Researcher: The target is an archaeal hemerythrin-like domain-containing protein: MKPRDLPIKELIEKLKEEHASLPAIIDDAVITYKTGNLSGAFPVIAEVRETLSQHIIDEESVLLKLLIEKIGKEASEPYIKILQEHTKIMKLVEQSVESTYTGWTETEPNLNLLKETLAQHHKQEEDELFPKVLSLL

The starting nanobody, numbered sequentially along its chain, is: QVQLVESGGGLVQAGDSLRLSCAASGRTVSFGTMGWFRQAPGKERERVASINESGSYTDYADSVKGRFTISRDNAKRTLYLQMNTLKPEDTAVYYCAALDPDWDVYWGQGTQVTVSS

Modelled complex:
């Protein structure tokens, strides 16, 4: 999977849009399942994984690269730390997808933890990472 | 208790437009994500459109993209679905649904939309 080829300012706007859409996509899966449409909920959960995978690649391959080029590795450490949370997030995503094969009882708690984790993580990116990147353009 | 009540359904011809409304009544509950679902006879219920609390995110089933528009008015506690260029395959009972912060789902009773060719 390759980073999206967008100007960095436009890329950041797209990433912010995805911060709003990801929790809504998770809610869509929950509503769809609770309406009794199990077969409809699984593709929605897969959309969460696909969206997050692309989102993370963009942040790590484009935004972090720019930071290190502009301010060096040591000054970038607070932002590297934020992005290191991606390992935990992707593990939660994979657990959420995997649990669809074992049933919704395990899937719902995994999605809840993922949504809470994303909310805190995305707030840090919007408060700290994105403004710093924009200031270096 | 909280109730969601759909309205605006009916019998129309292909190409016509309809606007569905879903009004919340009773005890005030903070709704996050809301959505429209539909079920035709003999088919699974399917998601038609969804909208987050602020209205900043919307999503649509491929079959309705470009024809339907979801919106909400949080002050009136009302969800809308504008349905343009209706087709016979849009014939279904349309339901609205809402999630509260605990992921409890609230449902309407449904409103019938019938599109004749």
């Amino acid at each position: 999977m390759k980073p999206r080829d967008l100007p960095i300012k436009e890329l950041i706007e797209k990433l912010k849009e995805e911060h709003a859409s990801l929790p809504a996509i998770i809610d869509d899966a929950v509503i769809t399942y609770k309406t009794g449409n199990l077969s409809g909920a699984f593709p929605v959960i897969a959309e969460v994984r696909e969206t997050l995978s692309q989102h993370i690649i963009d942040e790590e391959s484009v935004l972090l690269k720019l930071l290190i080029e502009k301010i060096g590795k040591e000054a970038s450490e607070p932002y590297i730390k934020i992005l290191q949370e991606h390992t935990k997030i992707m593990k939660l995503v994979e657990q959420s997808v995997e649990s669809t094969y074992t049933g919704w009882t395990e899937t719902e708690p995994n999605l809840n933890l993922l949504k809470e984790t994303l909310a805190q993580h995305h707030k840090q990116e919007e408060d700290e990472l994105f403004p710093k990147v924009l200031s270096l353009l | 208790q909280v109730q969601l009540v759909e309205s605006g359904g009916g019998l129309v011809q292909a190409g016509d437009s309809l606007r569905l409304s879903c009004a919340a009544s009773g005890r005030t509950v903070s709704f996050g994500t809301m959505g429209w679902f539909r079920q035709a006879p003999g088919k699974e219920r399917e998601r038609v459109a969804s909208i987050n609390e602020s209205g900043s995110y919307t999503d649509y089933a491929d079959s309705v993209k470009g024809r339907f528009t979801i919106s909400r008015d949080n002050a009136k506690r009302t969800l809308y679905l504008q349905m343009n260029t209706l087709k016979p395959e849009d014939t279904a009972v349309y339901y609205c649904a809402a999630l509260d912060p605990d992921w409890d789902v609230y449902w309407g009773q449904g409103t019938q939309v019938t599109v004749s060719s």

Modeller: All structures and outcomes here are computed rather than measured, with each effect reflecting how favorable the predicted interface looks.

Researcher: What does p.Tyr57Ser do? In the nanobody's CDR2, Tyr57 lies against target Ser21, Ala24 and Ile25.

Modeller: It is predicted to be severely damaging, with no reliable binding arrangement. Serine is probably too small to cover this stretch of helix.

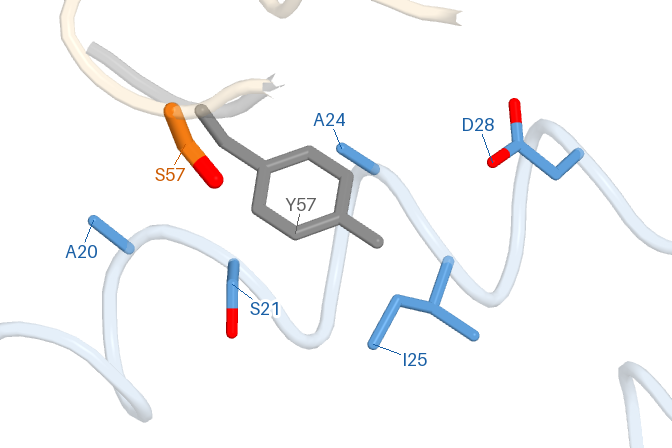
Replacement p.Tyr57Ser near target Ser21, Ala24 and Ile25, with the old side chain gray, the new one orange and target residues blue. Throughout, dashed lines are the polar contacts of just the one model drawn; some don't hold up in repeat predictions, and the text doesn't count them.

Researcher: What about p.Tyr57Thr with p.Val105Tyr? Tyr57 covers that same patch, while Val105 in CDR3 touches target Lys34.

Modeller: The pair is predicted to be very damaging, leaving the nanobody's placement uncertain. Losing the ring at 57 could suffice, but the effects cannot be separated.

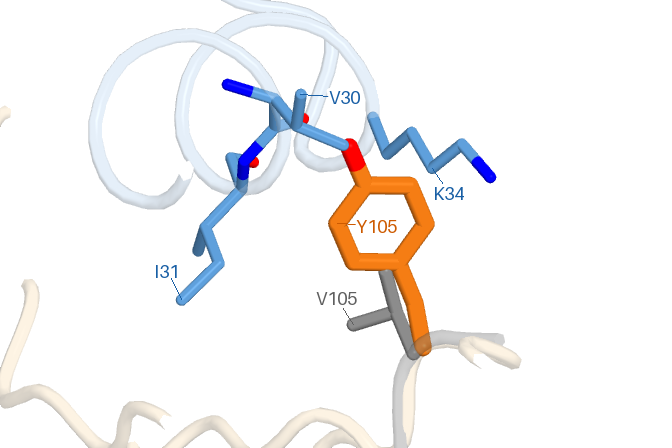
Replacement p.Val105Tyr, overlaid on the earlier pose, near target Val30, Ile31 and Lys34.

Researcher: And p.Leu99Tyr? Leu99 in CDR3 rests on target Asp27, Val30 and Ile31.

Modeller: Heavy damage is predicted, and no convincing complex forms. A rigid aromatic ring may not fit where leucine does.

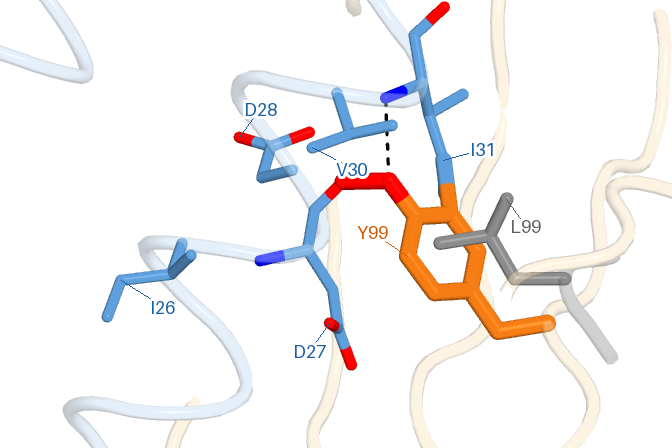
Replacement p.Leu99Tyr near target Asp27, Val30 and Ile31.

Researcher: How does p.Tyr57Lys fare with p.Val105Ile? The original residues meet the target's Ser21, Ala24 and Ile25 patch and its Lys34, respectively.

Modeller: This variant is predicted to be strongly damaging, with no dependable pose. Lysine may cover the largely nonpolar patch poorly, though isoleucine's share is unknown.

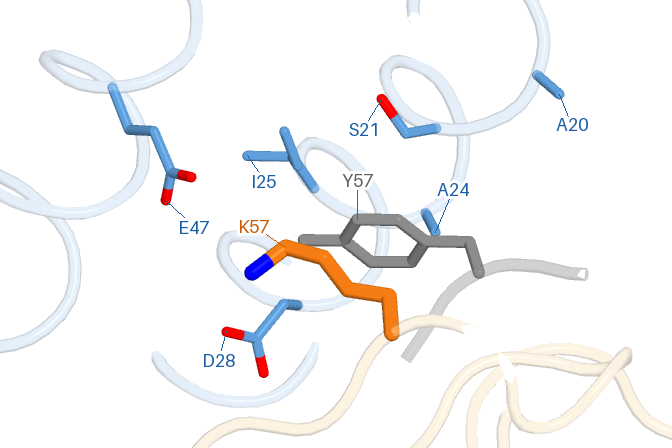
Replacement p.Tyr57Lys near target Ser21, Ala24, Ile25 and Asp28.

Researcher: Does p.Leu99Phe preserve leucine's fit against target Asp27, Val30 and Ile31?

Modeller: It too is predicted to be very damaging, and the docking is unresolved. Phenylalanine lacks tyrosine's hydroxyl, so the ring's bulk or shape is the likelier problem.

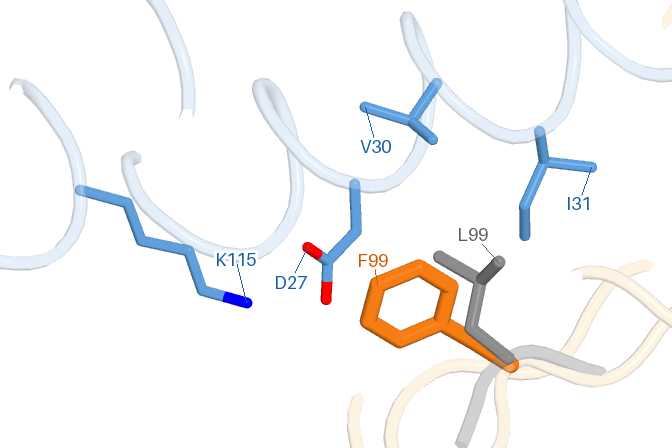
Replacement p.Leu99Phe, overlaid on the earlier pose, near target Asp27, Val30 and Ile31.

Researcher: What about p.Ser50Asn? Ser50 in CDR2 hydrogen-bonds to target Asp28.

Modeller: That is predicted to be tolerated, with essentially no change. Asparagine keeps the bond and leans against Asp28, so another compact donor seems to serve equally well. The starting design remains the running best.

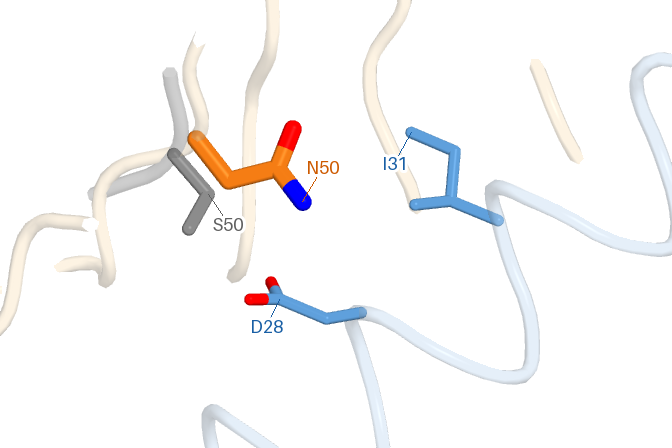
Replacement p.Ser50Asn near target Asp28 and Ile31.

Researcher: Suppose p.Ala97Pro accompanies p.Leu99Tyr. In CDR3, Ala97 grazes target Ile31, and Leu99 meets target Asp27, Val30 and Ile31.

Modeller: The combination is predicted to be severely damaging, without a credible pose. Tyr99 does that alone, so proline offers no evident rescue.

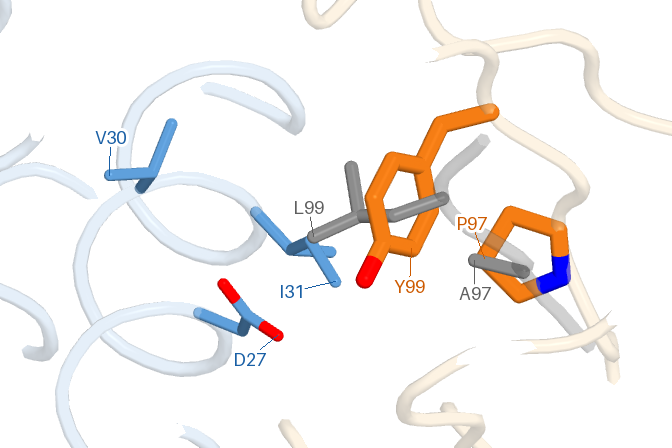
Replacements p.Ala97Pro and p.Leu99Tyr near target Asp27, Val30 and Ile31.

Researcher: And p.Thr33Met with p.Leu99Ile? Thr33 in CDR1 touches and hydrogen-bonds to target Asp27, while Leu99 contacts target Asp27, Val30 and Ile31.

Modeller: Together they are predicted to be advantageous, and both enter the running best. Met33 gives up the hydrogen bond but spreads across target Ala24, Asp27, Asp28 and Ile31, while Ile99 keeps leucine's partners. Nanobody Tyr57 gains a hydrogen bond to target Asp28, and nanobody Trp103 reaches target Trp104. Methionine's broader coverage may help, but neither replacement is tested alone.

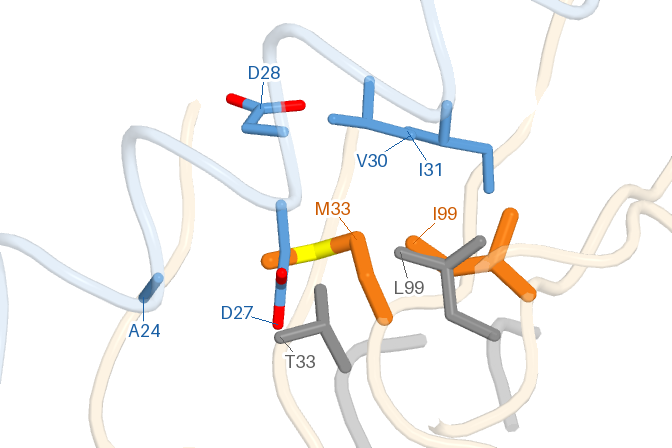
Replacements p.Thr33Met and p.Leu99Ile near target Ala24, Asp27, Asp28, Val30 and Ile31.

Researcher: On that background, what does p.Ser50Tyr do? Ser50 still hydrogen-bonds to target Asp28.

Modeller: It is predicted to be highly damaging. Tyrosine touches Asp28 without the bond. Nanobody Met33 and Tyr57 gain contacts, but framework Phe37 loses target Thr32 and Thr35, and framework Arg45 loses its backbone hydrogen bond to target Asn37. The large ring seems to shift the nanobody, loosening the framework's hold.

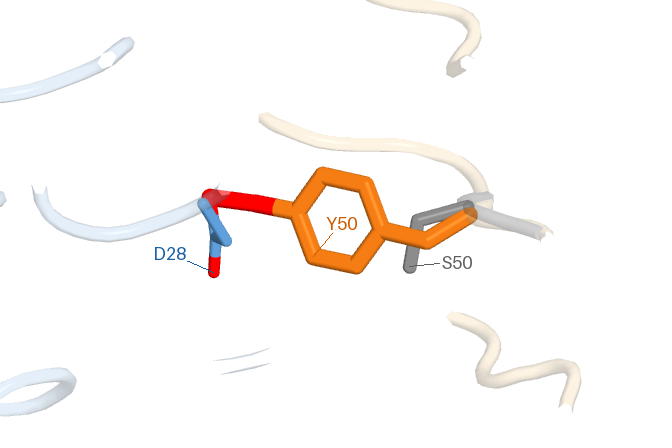
Replacement p.Ser50Tyr near target Asp28, with the old binder overlaid on the new pose.

Researcher: What about p.Val105His, where valine touches target Lys34?

Modeller: On this running best it is predicted to be very damaging. No trustworthy pose emerges, so contacts cannot explain why.

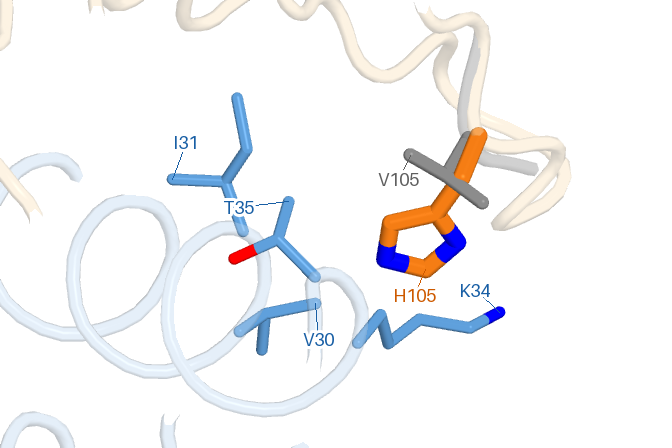
Replacement p.Val105His, overlaid on the earlier pose, near target Lys34 and Thr35.

Researcher: Consider p.Tyr57Leu with p.Asp59Lys. Tyr57 covers target Ala24, Ile25 and Asp28, hydrogen-bonding to the last. Asp59, also in CDR2, sits near the like-charged Asp28.

Modeller: The pair is predicted to be damaging. Lys59 forms a salt bridge with target Glu47, and Leu57 keeps target Ala24 and Ile25 but loses Asp28. Nanobody Trp103 also leaves target Trp104. Losing tyrosine's ring and hydroxyl plausibly outweighs the new charge pairing.

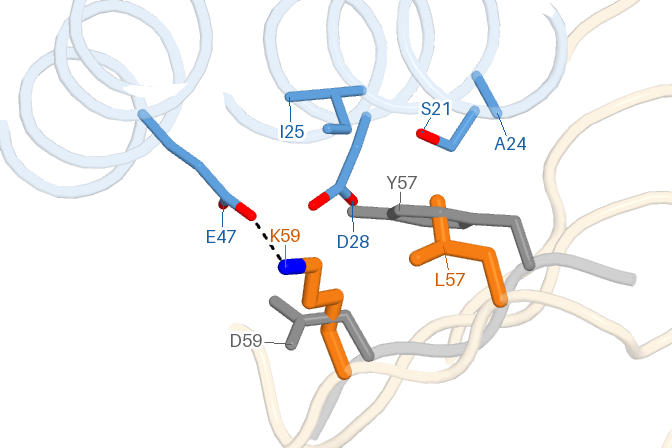
Replacements p.Tyr57Leu and p.Asp59Lys near target Ala24, Ile25, Asp28 and Glu47.

Researcher: And p.Asp59Arg alone, replacing that aspartate near target Asp28?

Modeller: This is predicted to be advantageous and joins the running best. Arg59 makes a salt bridge with target Glu47 and lies against target Val44, although nanobody Trp103 loses target Trp104. The likely benefit is turning repulsion into attraction while Tyr57 stays in place.

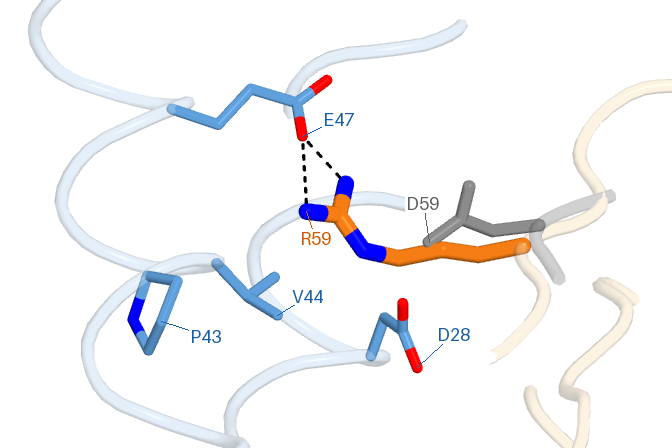
Replacement p.Asp59Arg near target Asp28, Val44 and Glu47.

Researcher: What does p.Gly35Asn do? Gly35 in CDR1 only brushes target Ile31.

Modeller: It is predicted to be damaging. Asparagine still hardly reaches Ile31, while nanobody Met33 and Phe37 both lose that residue, and Phe37 loses target Thr32. Nanobody Arg47 gains a hydrogen bond to Thr32, and Arg59 a salt bridge to target Asp28, but these apparently cannot offset the disturbed nonpolar packing.

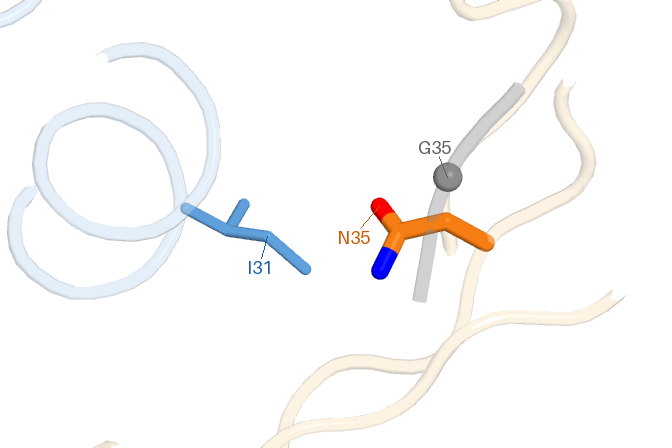
Replacement p.Gly35Asn near target Ile31.

Researcher: How does p.Val105His fare with Arg59 present? Val105 now makes only glancing contact with target Thr35.

Modeller: Here it is predicted to be advantageous, and it is carried into the running best. His105 rests against target Lys34 and Thr35 and hydrogen-bonds to Thr35, which may explain the gain. Nanobody Phe37 adds target Gly36, and Ala97 adds Thr35, while nanobody Trp107 loses Thr35 and Arg59 loses target Val44. The contacts do not reveal why histidine's effect reverses between backgrounds differing only at 59.

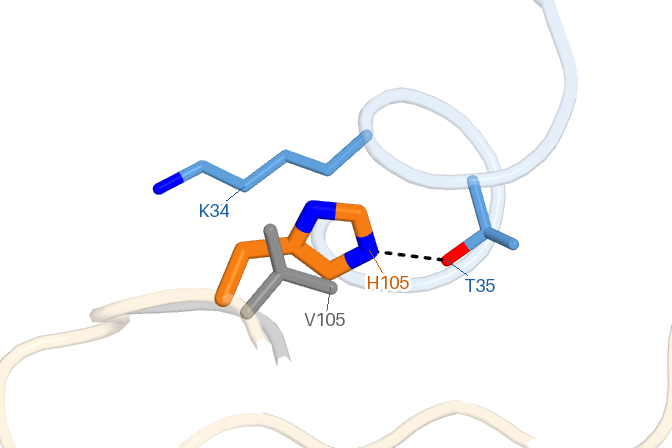
Replacement p.Val105His near target Lys34 and Thr35.

Researcher: What about p.Met33Trp? Met33 spans target Ala24, Asp27, Asp28 and Ile31.

Modeller: Severe damage is predicted, with no well-defined complex. Tryptophan is probably too bulky and rigid for a space that flexible methionine can fill.

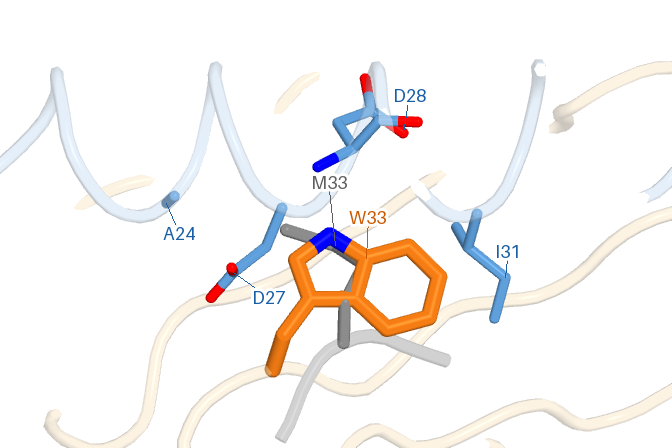
Replacement p.Met33Trp near target Ala24, Asp27, Asp28 and Ile31.

Researcher: And p.Tyr57Lys by itself? Tyr57 still covers target Ala24 and Ile25 and hydrogen-bonds to target Asp28.

Modeller: It is predicted to be very damaging, and the placement becomes unreliable. Despite the nearby aspartate, a positive charge seems a poor substitute for tyrosine's flat surface.

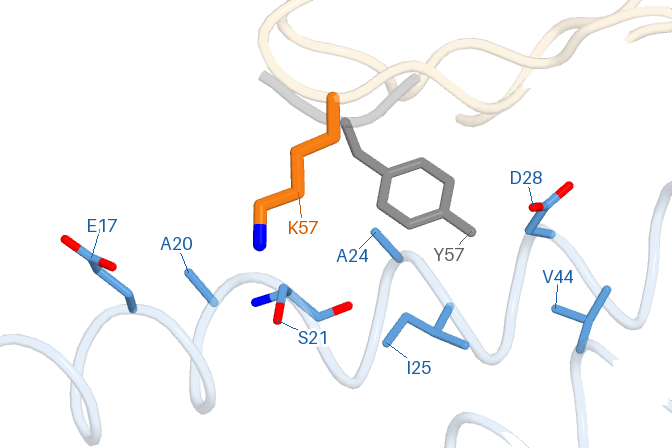
Replacement p.Tyr57Lys, overlaid on the earlier pose, near target Ala24, Ile25 and Asp28.

Researcher: How does p.Tyr57Arg compare, replacing the same contacts with target Ala24, Ile25 and Asp28?

Modeller: Arginine is likewise predicted to be strongly damaging, with no settled pose. Every variant lacking Tyr57 falls behind, suggesting that this site needs both nonpolar coverage and a well-placed hydroxyl.

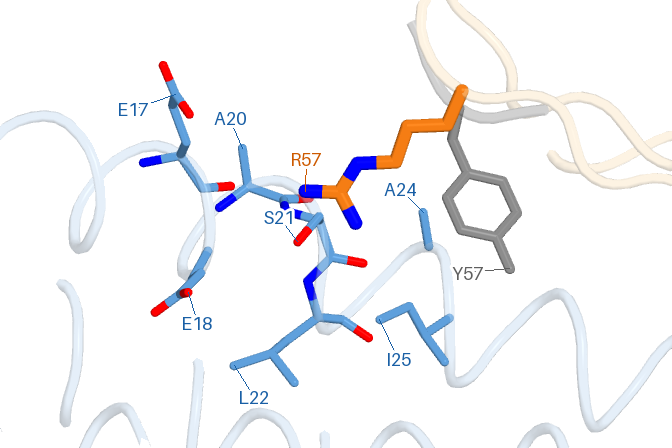
Replacement p.Tyr57Arg, overlaid on the earlier pose, near target Ser21, Ala24 and Ile25.

Researcher: Which design is best overall?

Modeller: The one carrying p.Thr33Met, p.Asp59Arg, p.Leu99Ile and p.Val105His. It is predicted to be far better than the start, with a confidently modelled interface: QVQLVESGGGLVQAGDSLRLSCAASGRTVSFGMMGWFRQAPGKERERVASINESGSYTRYADSVKGRFTISRDNAKRTLYLQMNTLKPEDTAVYYCAAIDPDWDHYWGQGTQVTVSS

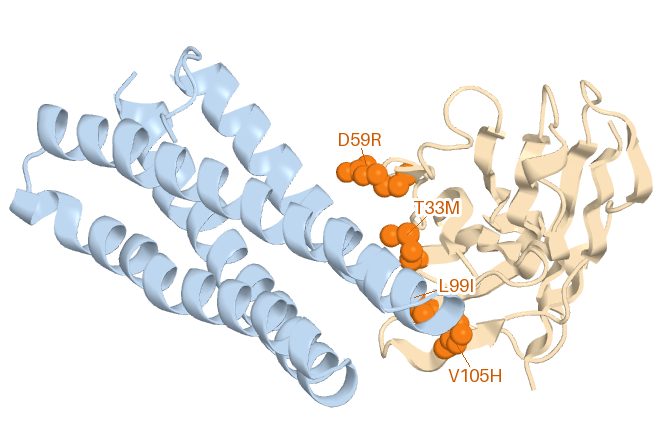
The final complex, with the target pale blue, the binder pale orange and side chains that differ from the start as orange spheres.

Researcher: What does this target want from a binder?

Modeller: The predictions favor close coverage of the target helix from Ala24 to Thr35. Around target Ile31, that means flexible methionine at nanobody position 33, a branched aliphatic residue at 99, glycine at 35 and framework Phe37. Nanobody Trp103, never varied, bridges this helix and target Glu108, Leu111 and Asn112.

Target Asp28 is served by nanobody Tyr57, a compact hydrogen-bond donor at 50 and a salt bridge from framework Arg47. Arginine at 59 suits target Glu47, and histidine at 105 suits target Thr35, though it helps only in the design with Arg59. Framework Glu44 and Arg45 add hydrogen bonds to target Asn37.

The predictions disfavor aromatic rings at nanobody positions 50 and 99, tryptophan at 33, asparagine at 35, a negative charge at 59, and giving up Tyr57.